# Shaping a nanobody against abalone CD209 antigen-like protein E

A loop phenylalanine is the landmark of this site on CD209 antigen-like protein E from Haliotis rufescens, and the starting nanobody gathers framework and CDR2 side chains around its ring. Nothing here is measured: structures and binding effects alike are computational predictions.

Target: MPKGYHRMQVGQIVTYIKKHPKDRGWHDALRACQSEGASLVKMDSSKKQKLVDRKFPHFGRVYMWIGLNDVFQNDTFYWTDGERLTNIEAWIPGEPSLVAGGMDEDCVESRHGHKYMNDIPCHLLRSYLCEIDPLK

Starting nanobody: QVQLQESGGGLVQAGGSLRLSCAASAAIDDFYVNGWYRQAPGKERAAAAAAFGSRGTVAADSVKGRFTISRDNAKNTVYLQMNSLKPEDTAVYYCAAWDLANSDEDYWGQGTQVTVSS

Modelled complex:
């Protein structure tokens, strides 16, 4: 297990999560996680989000990159493990933005302490969490 | 620069099976998304199946349960197993790859024809 990864148990599932100290663009964040055998965090349940918020407490409002993409099907989002995002109510109302002037707004952020997601330009600097699935 | 080459297309009777291959000129790692797309005559290109490294696969609703994507990283090859073929599966099939760690680059093959006769 690379240094700085914390074990977390979410129901029956065990995962390992690390907060990196440097903000990065989405692709650079994924590459940094990849260099450790990890990927961007899969924030696929409210229980997991609450445990992450408690483990990495933050009193301000912090946006973070999460591991969603729509490269396979335009405007259909998948986690980096191929599981489809099925909860439309997770978006901030009016998102995802399909018409913005920035054509690279298909990267997804979430805010510490709430469930809503937003698509934004991939080059913006955000904090991020790397995650290792111990099953490989 | 990654080059992709499809093979395995051809003529098959309805109900039959085919296996398409997509050979990549460079290594495929767990952060590539590999996809198969198809374009029927007079229609827009549509998604068929994708592999998200070794982490998971997905199939479009129209082919779910019939088409399966797989990867052989040792051979730098992605496969599409097509079972229970129907005449409406007739199309040119394209493989594609995206490096999620570098979204400025996507790669496409030239396509292979699949024709399903009744």
């Amino acid at each position: 297990m690379p240094k700085g990864y914390h074990r977390m148990q979410v129901g029956q599932i065990v995962t390992y999560i690390k907060k990196h100290p440097k903000d990065r663009g989405w692709h650079d964040a994924l590459r940094a996680c990849q260099s450790e055998g990890a990927s961007l965090v899969k924030m696929d349940s409210s229980k997991k989000q609450k445990l992450v918020d408690r483990k990495f407490p933050h009193f301000g409002r912090v946006y973070m990159w999460i591991g969603l993409n729509d490269v396979f099907q335009n405007d259909t989002f998948y986690w980096t493990d191929g599981e489809r995002l099925t909860n439309i109510e997770a978006w901030i109302p009016g998102e995802p933005s399909l018409v913005a002037g920035g054509m690279d707004e298909d990267c997804v952020e979430s805010r510490h302490g709430h469930k809503y997601m937003n698509d934004i330009p991939c080059h913006l600097l955000r904090s991020y969490l790397c995650e290792i699935d111990p099953l490989k | 620069q990654v080059q992709l080459q499809e093979s395995g297309g051809g003529l098959v009777q309805a109900g039959g099976s085919l296996r398409l291959s997509c050979a990549a000129s460079a290594a495929i790692d767990d952060f590539y998304v590999n996809g198969w797309y198809r374009q029927a005559p007079g229609k827009e290109r549509a998604a068929a199946a994708a592999a998200f490294g070794s982490r998971g696969t997905v199939a479009a609703d129209s082919v779910k349960g019939r088409f399966t994507i797989s990867r052989d990283n040792a051979k730098n090859t992605v496969y599409l197993q097509m079972n229970s073929l129907k005449p409406e599966d007739t199309a040119v099939y394209y493989c594609a790859a995206w490096d999620l760690a570098n979204s400025d680059e996507d790669y496409w093959g030239q396509g292979t024809q699949v024709t399903v006769s009744s």

Numbering runs sequentially along each chain, not by an antibody scheme. The phenylalanine is target F72, met by binder Y37, A47, A50 and V58. CDR1 and CDR3 reach neighboring V71 and a helical face spanning target H27 to Q34. Each trial alters the parent sequence, the best design so far.

## Trial 1: L100W

Binder L100, in CDR3, rests against target N69 and V71, its backbone hydrogen-bonded to H27. Predicted binding of the tryptophan variant shows a loss relative to the parent. No reliable pose emerges, perhaps because the indole is too bulky here.

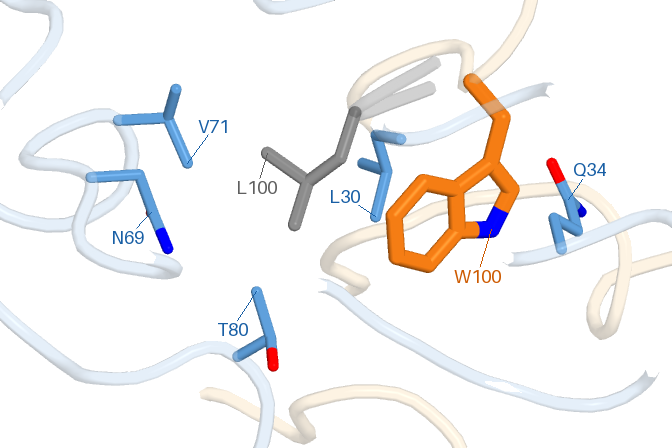
L100W overlaid on the parent pose near target L30, N69 and V71, with the old side chain gray, the new orange and target residues blue. Throughout, dashed lines are the polar contacts of just the one model drawn; the text counts only contacts that most of the models share.

## Trial 2: F52S/L100A/S103R

Binder F52 covers target Y78 and T80 to G82, L100 meets N69 and V71, and S103 touches H27. Carrying these substitutions, the binder is impaired in predicted binding. Its placement is uncertain; shrinking two hydrophobic side chains may be the cost, but none is isolated.

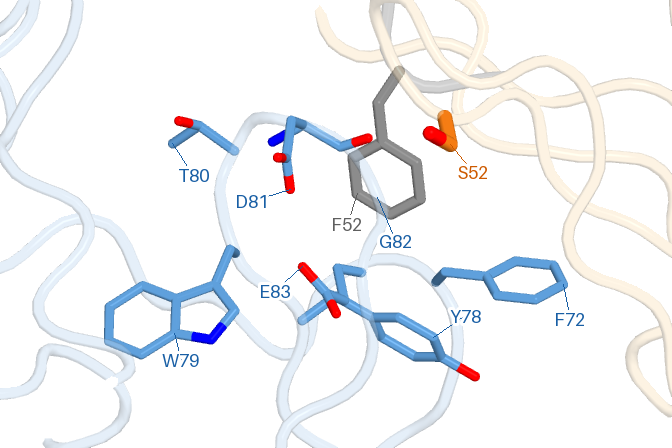
F52S overlaid on the parent pose near target Y78, T80 and D81.

## Trial 3: Y32W

Binder Y32, in CDR1, has no persistent target contact. Introduced into the parent, Y32W produces a predicted gain and is carried forward. The tryptophan has no persistent contact either, though binder S103 gains a backbone hydrogen bond to target H27. The effect may be indirect, through loop conformation.

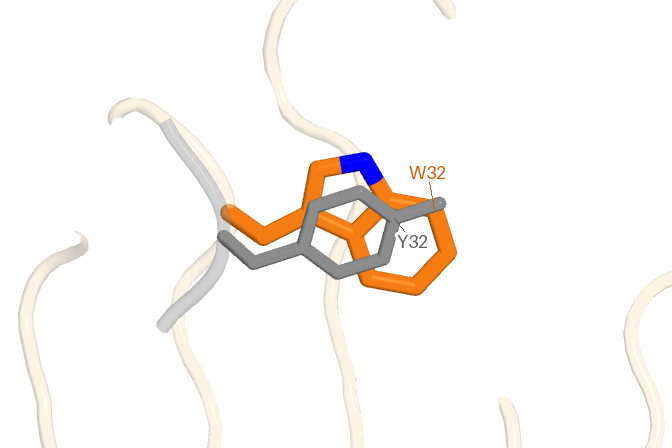
Y32W, with no target residue close enough to draw.

## Trial 4: F31S/V33R/F52S

Binder F31 lies against target Q34 and S39, V33 against V71, and F52 across the Y78 to G82 stretch. Together the substitutions hurt predicted binding badly. No dependable pose remains, plausibly because so much nonpolar surface turns polar at once.

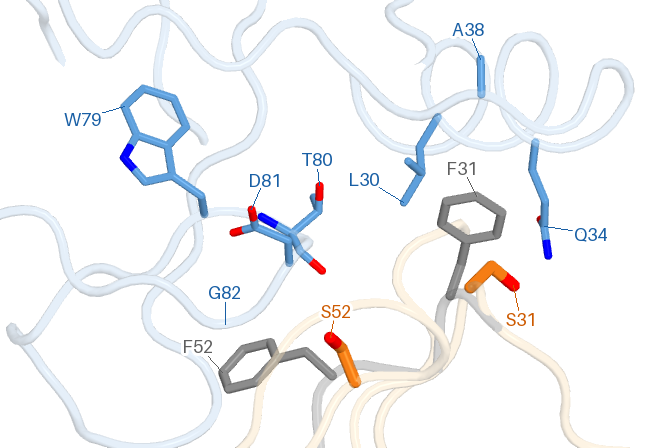
F31S and F52S overlaid on the parent pose near target Q34, T80 and D81.

## Trial 5: V33L/S103R

Binder V33 touches target V71, and the S103 backbone bonds to H27. With this pair, the binder is predicted to grip better, and it becomes the parent. L33 reaches F72 as well as V71, while R103 lies against H27 and forms a salt bridge with D28. The pose shifts, bringing binder W32 onto target W26, L30 and N69, while binder F31 leaves Q34 and L100 loses its hydrogen bond. Fuller hydrophobic packing and charge pairing could both contribute.

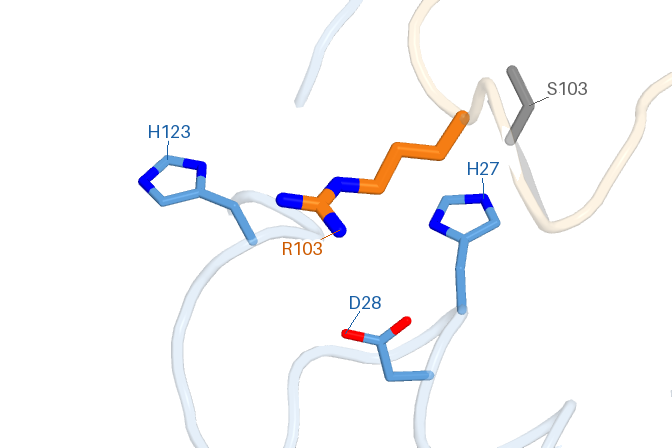
S103R beside target H27, D28 and H123.

## Trial 6: G56D/A101V/R103Y

Binder G56 grazes target D81, A101 grazes R31, and R103 pairs with D28. The computed result is a loss in binding relative to the parent. In a shifted pose, D56 hydrogen-bonds to target Q34 and S39, Y103 bonds to H27, and V101 finds no lasting partner. The new bonds apparently cannot offset losing the salt bridge, some W32 packing and L33's hold on F72.

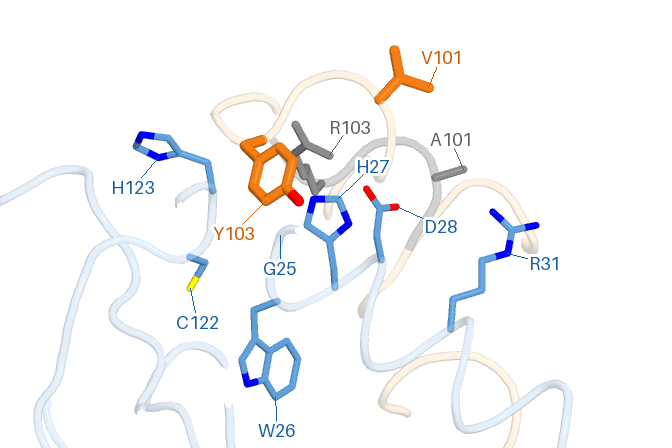
R103Y and A101V near target H27, R31 and H123.

## Trial 7: R55E/L100P

Binder R55 leans on target D81, and L100 now sits against H27, L30 and R31. This variant is severely impaired in predicted binding and has no reliable pose. Glutamate could repel D81, and proline could distort CDR3.

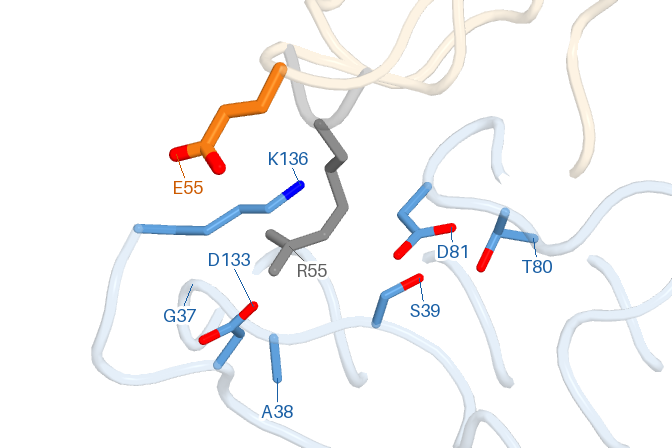
R55E overlaid on the parent pose near target D81, D133 and K136.

## Trial 8: F52R/L100F

Binder F52 covers target Y78, T80 and G82, while L100 contacts the helical face. These substitutions produce a large predicted loss. The model cannot place the binder convincingly; a charge on the aromatic patch or a rigid ring against the helix could be responsible.

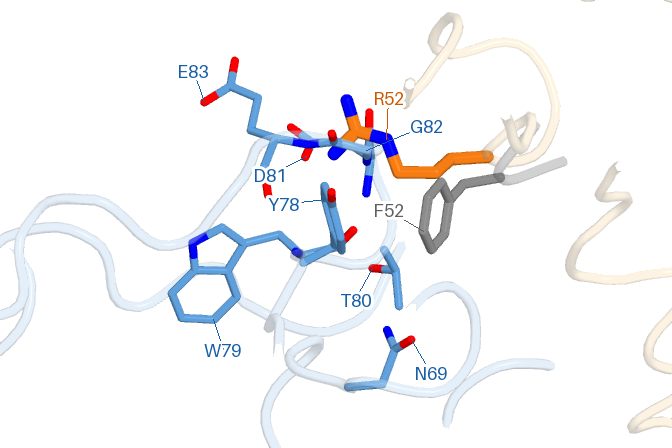
F52R overlaid on the parent pose near target Y78, T80 and G82.

## Trial 9: R55T

Binder R55 rests on target D81. Threonine here hurts predicted binding. It hydrogen-bonds to target Q34, but binder L33, A47 and F52 lose contact with F72, Q73 and G82, respectively. The long arginine may help keep the binder seated.

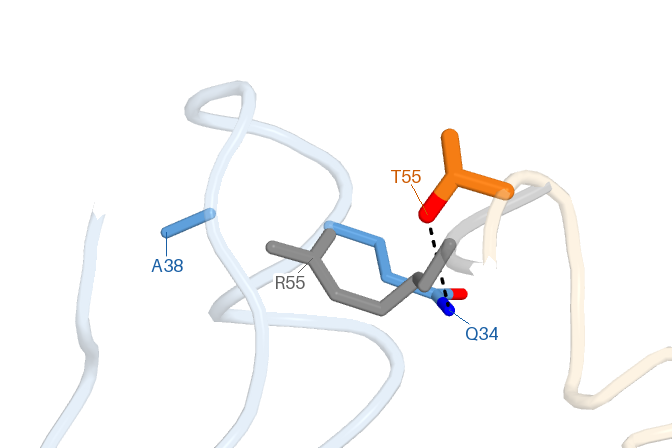
R55T near target Q34 and A38, with the parent overlaid on the new pose.

## Trial 10: W98Y

Binder W98 sits against target V71. With tyrosine, the binder is predicted to grip far worse. Y98 still touches V71, but binder L100 leaves target L30 and the R103 salt bridge breaks, suggesting that the larger indole supports CDR3.

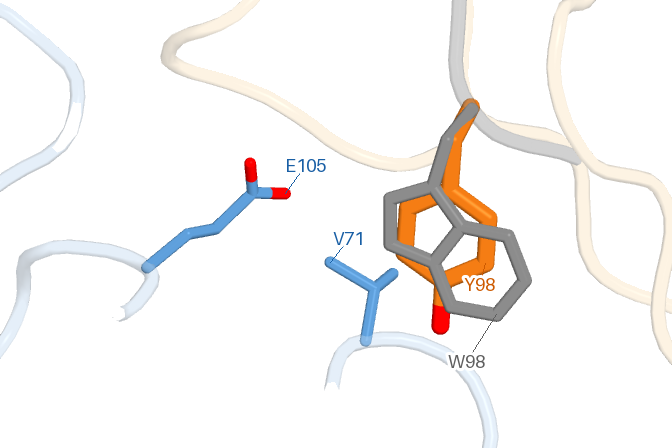
W98Y beside target V71 and E105.

## Trial 11: G56R

Binder G56 only brushes target D81. The arginine variant shows a predicted loss relative to the parent. R56 gains a salt bridge and a backbone hydrogen bond with D81, but approaches target K42 and K136. Repulsion, or the loss of glycine's backbone freedom, may outweigh those bonds.

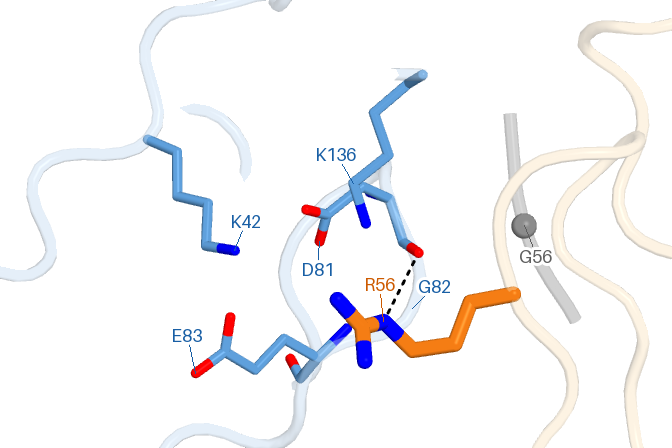
G56R among target K42, D81, E83 and K136.

## Trial 12: G56L

The same glycine, at the edge of target D81, becomes leucine. The binder is severely impaired in predicted binding, with no trustworthy pose. Since an uncharged side chain also fares poorly, CDR2 probably needs glycine's small size or flexibility.

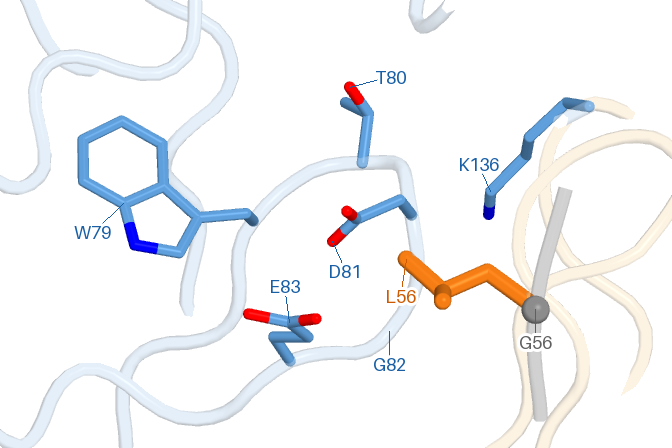
G56L overlaid on the parent pose near target T80, D81 and G82.

## Trial 13: L33I/R55S

Binder L33 spans target V71 and F72, and R55 meets D81. The pair produces a large predicted loss. I33 retains only V71, S55 just skims T80 and D81, binder Y37 loses its packing against F72, and the R103 salt bridge disappears. A looser hold on F72 is a plausible cause, attributable to either substitution.

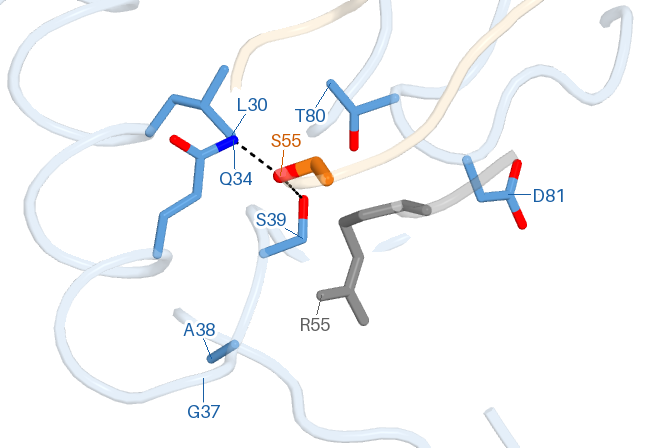
R55S near target Q34, T80 and D81.

## Trial 14: L33M/A50V/D99S

Binder L33 contacts target V71 and F72, A50 touches F72, and D99 grazes H27. The combination hurts predicted binding badly. The new side chains keep the same partners, and although R103 loses its salt bridge, the contacts do not explain so large a drop.

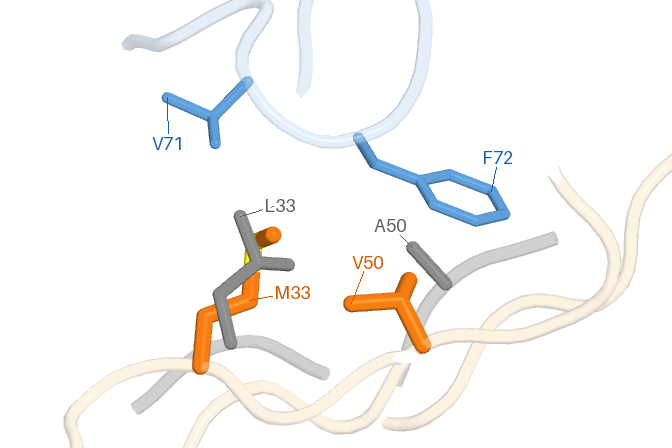
L33M and A50V beside target V71 and F72.

## Trial 15: G56L/R103N

Binder G56 borders target D81, while R103 engages H27 and D28. With both replaced, the binder is predicted to grip far worse, and its pose is unresolved. G56L does this alone, so little can be inferred about asparagine.

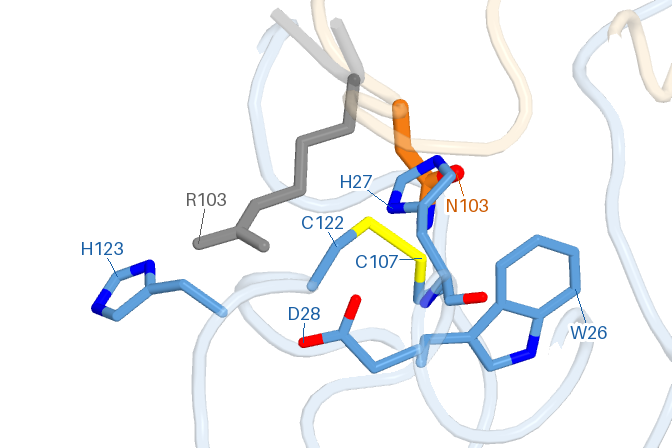
R103N overlaid on the parent pose near target H27, D28 and H123.

## Trial 16: A101N

Binder A101 makes marginal contact with target R31. The computed result is parity in binding, and the parent is retained. N101 hydrogen-bonds to R31, and binder R55 reaches target D133 and K136. Such peripheral bonds may merely replace bonds to water.

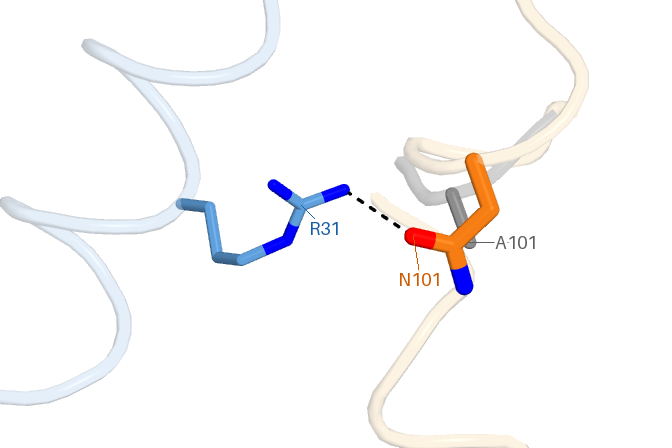
A101N beside target R31.

## Trial 17: W32I/R55N/G56K

Binder W32 nestles against target W26, L30, N69 and V71, while R55 and G56 flank D81. Carrying these substitutions, the binder is greatly impaired in predicted binding and lacks a credible pose. Losing the indole may matter, but positions 55 and 56 are already sensitive on their own.

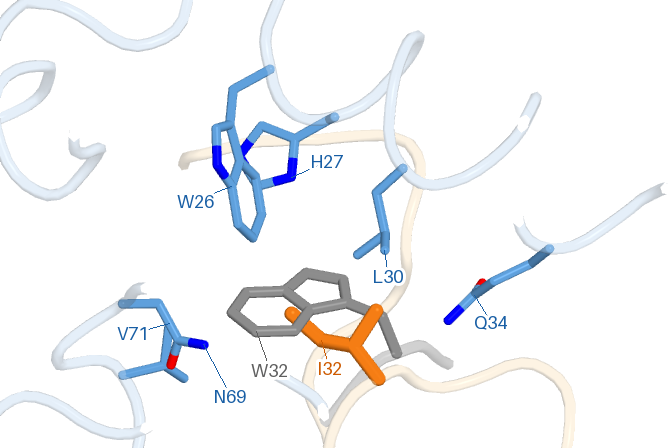
W32I near target W26, L30, N69 and V71.

## Trial 18: I28L/S54R/T57S

Binder I28, S54 and T57 have no persistent target contacts. Together the substitutions produce a predicted gain and are carried forward. The new residues also lack steady partners, but binder R55 trades target D81 for the K136 backbone, V58 gains G82, and R103 gains C122 while losing its salt bridge. The loops may settle differently, though no single substitution can be credited.

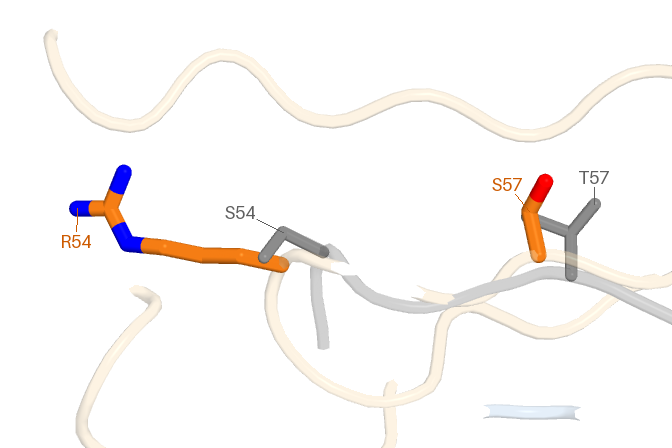
T57S and S54R, with no target residue close enough to draw.

## The resulting design

The best design carries I28L/Y32W/V33L/S54R/T57S/S103R. It is predicted to bind far better than the start, with moderate confidence in the modelled interface.

Final nanobody: QVQLQESGGGLVQAGGSLRLSCAASAALDDFWLNGWYRQAPGKERAAAAAAFGRRGSVAADSVKGRFTISRDNAKNTVYLQMNSLKPEDTAVYYCAAWDLANRDEDYWGQGTQVTVSS

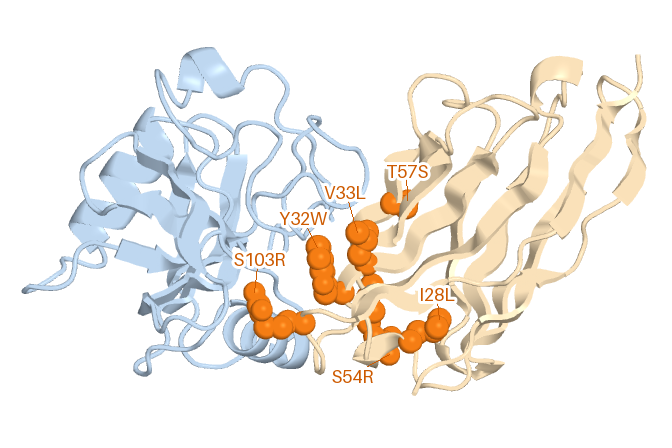
The final complex, with the target pale blue, the binder pale orange and side chains that differ from the start as orange spheres.

## What this target wants

The predictions favor a hydrophobic enclosure for target V71 and F72, built from binder L33, Y37, A47, A50, V58 and W98, with Y37 also bonding to the F72 backbone. They favor tryptophan at 32 against target W26, L30 and N69, phenylalanine at 52 over Y78 to G82, and leucine at 100 against L30 and R31. The evidence for F52 and L33 comes only from combined substitutions.

At the rim, the models favor glycine at binder 56 and arginine at 55 and 103. These arginines seem useful for their reach, since the best design does without the D28 salt bridge.

The predictions argue against a smaller ring at binder 98, a bulky aromatic at 100, a side chain at 56, and new polar bonds bought at the expense of packing around target F72.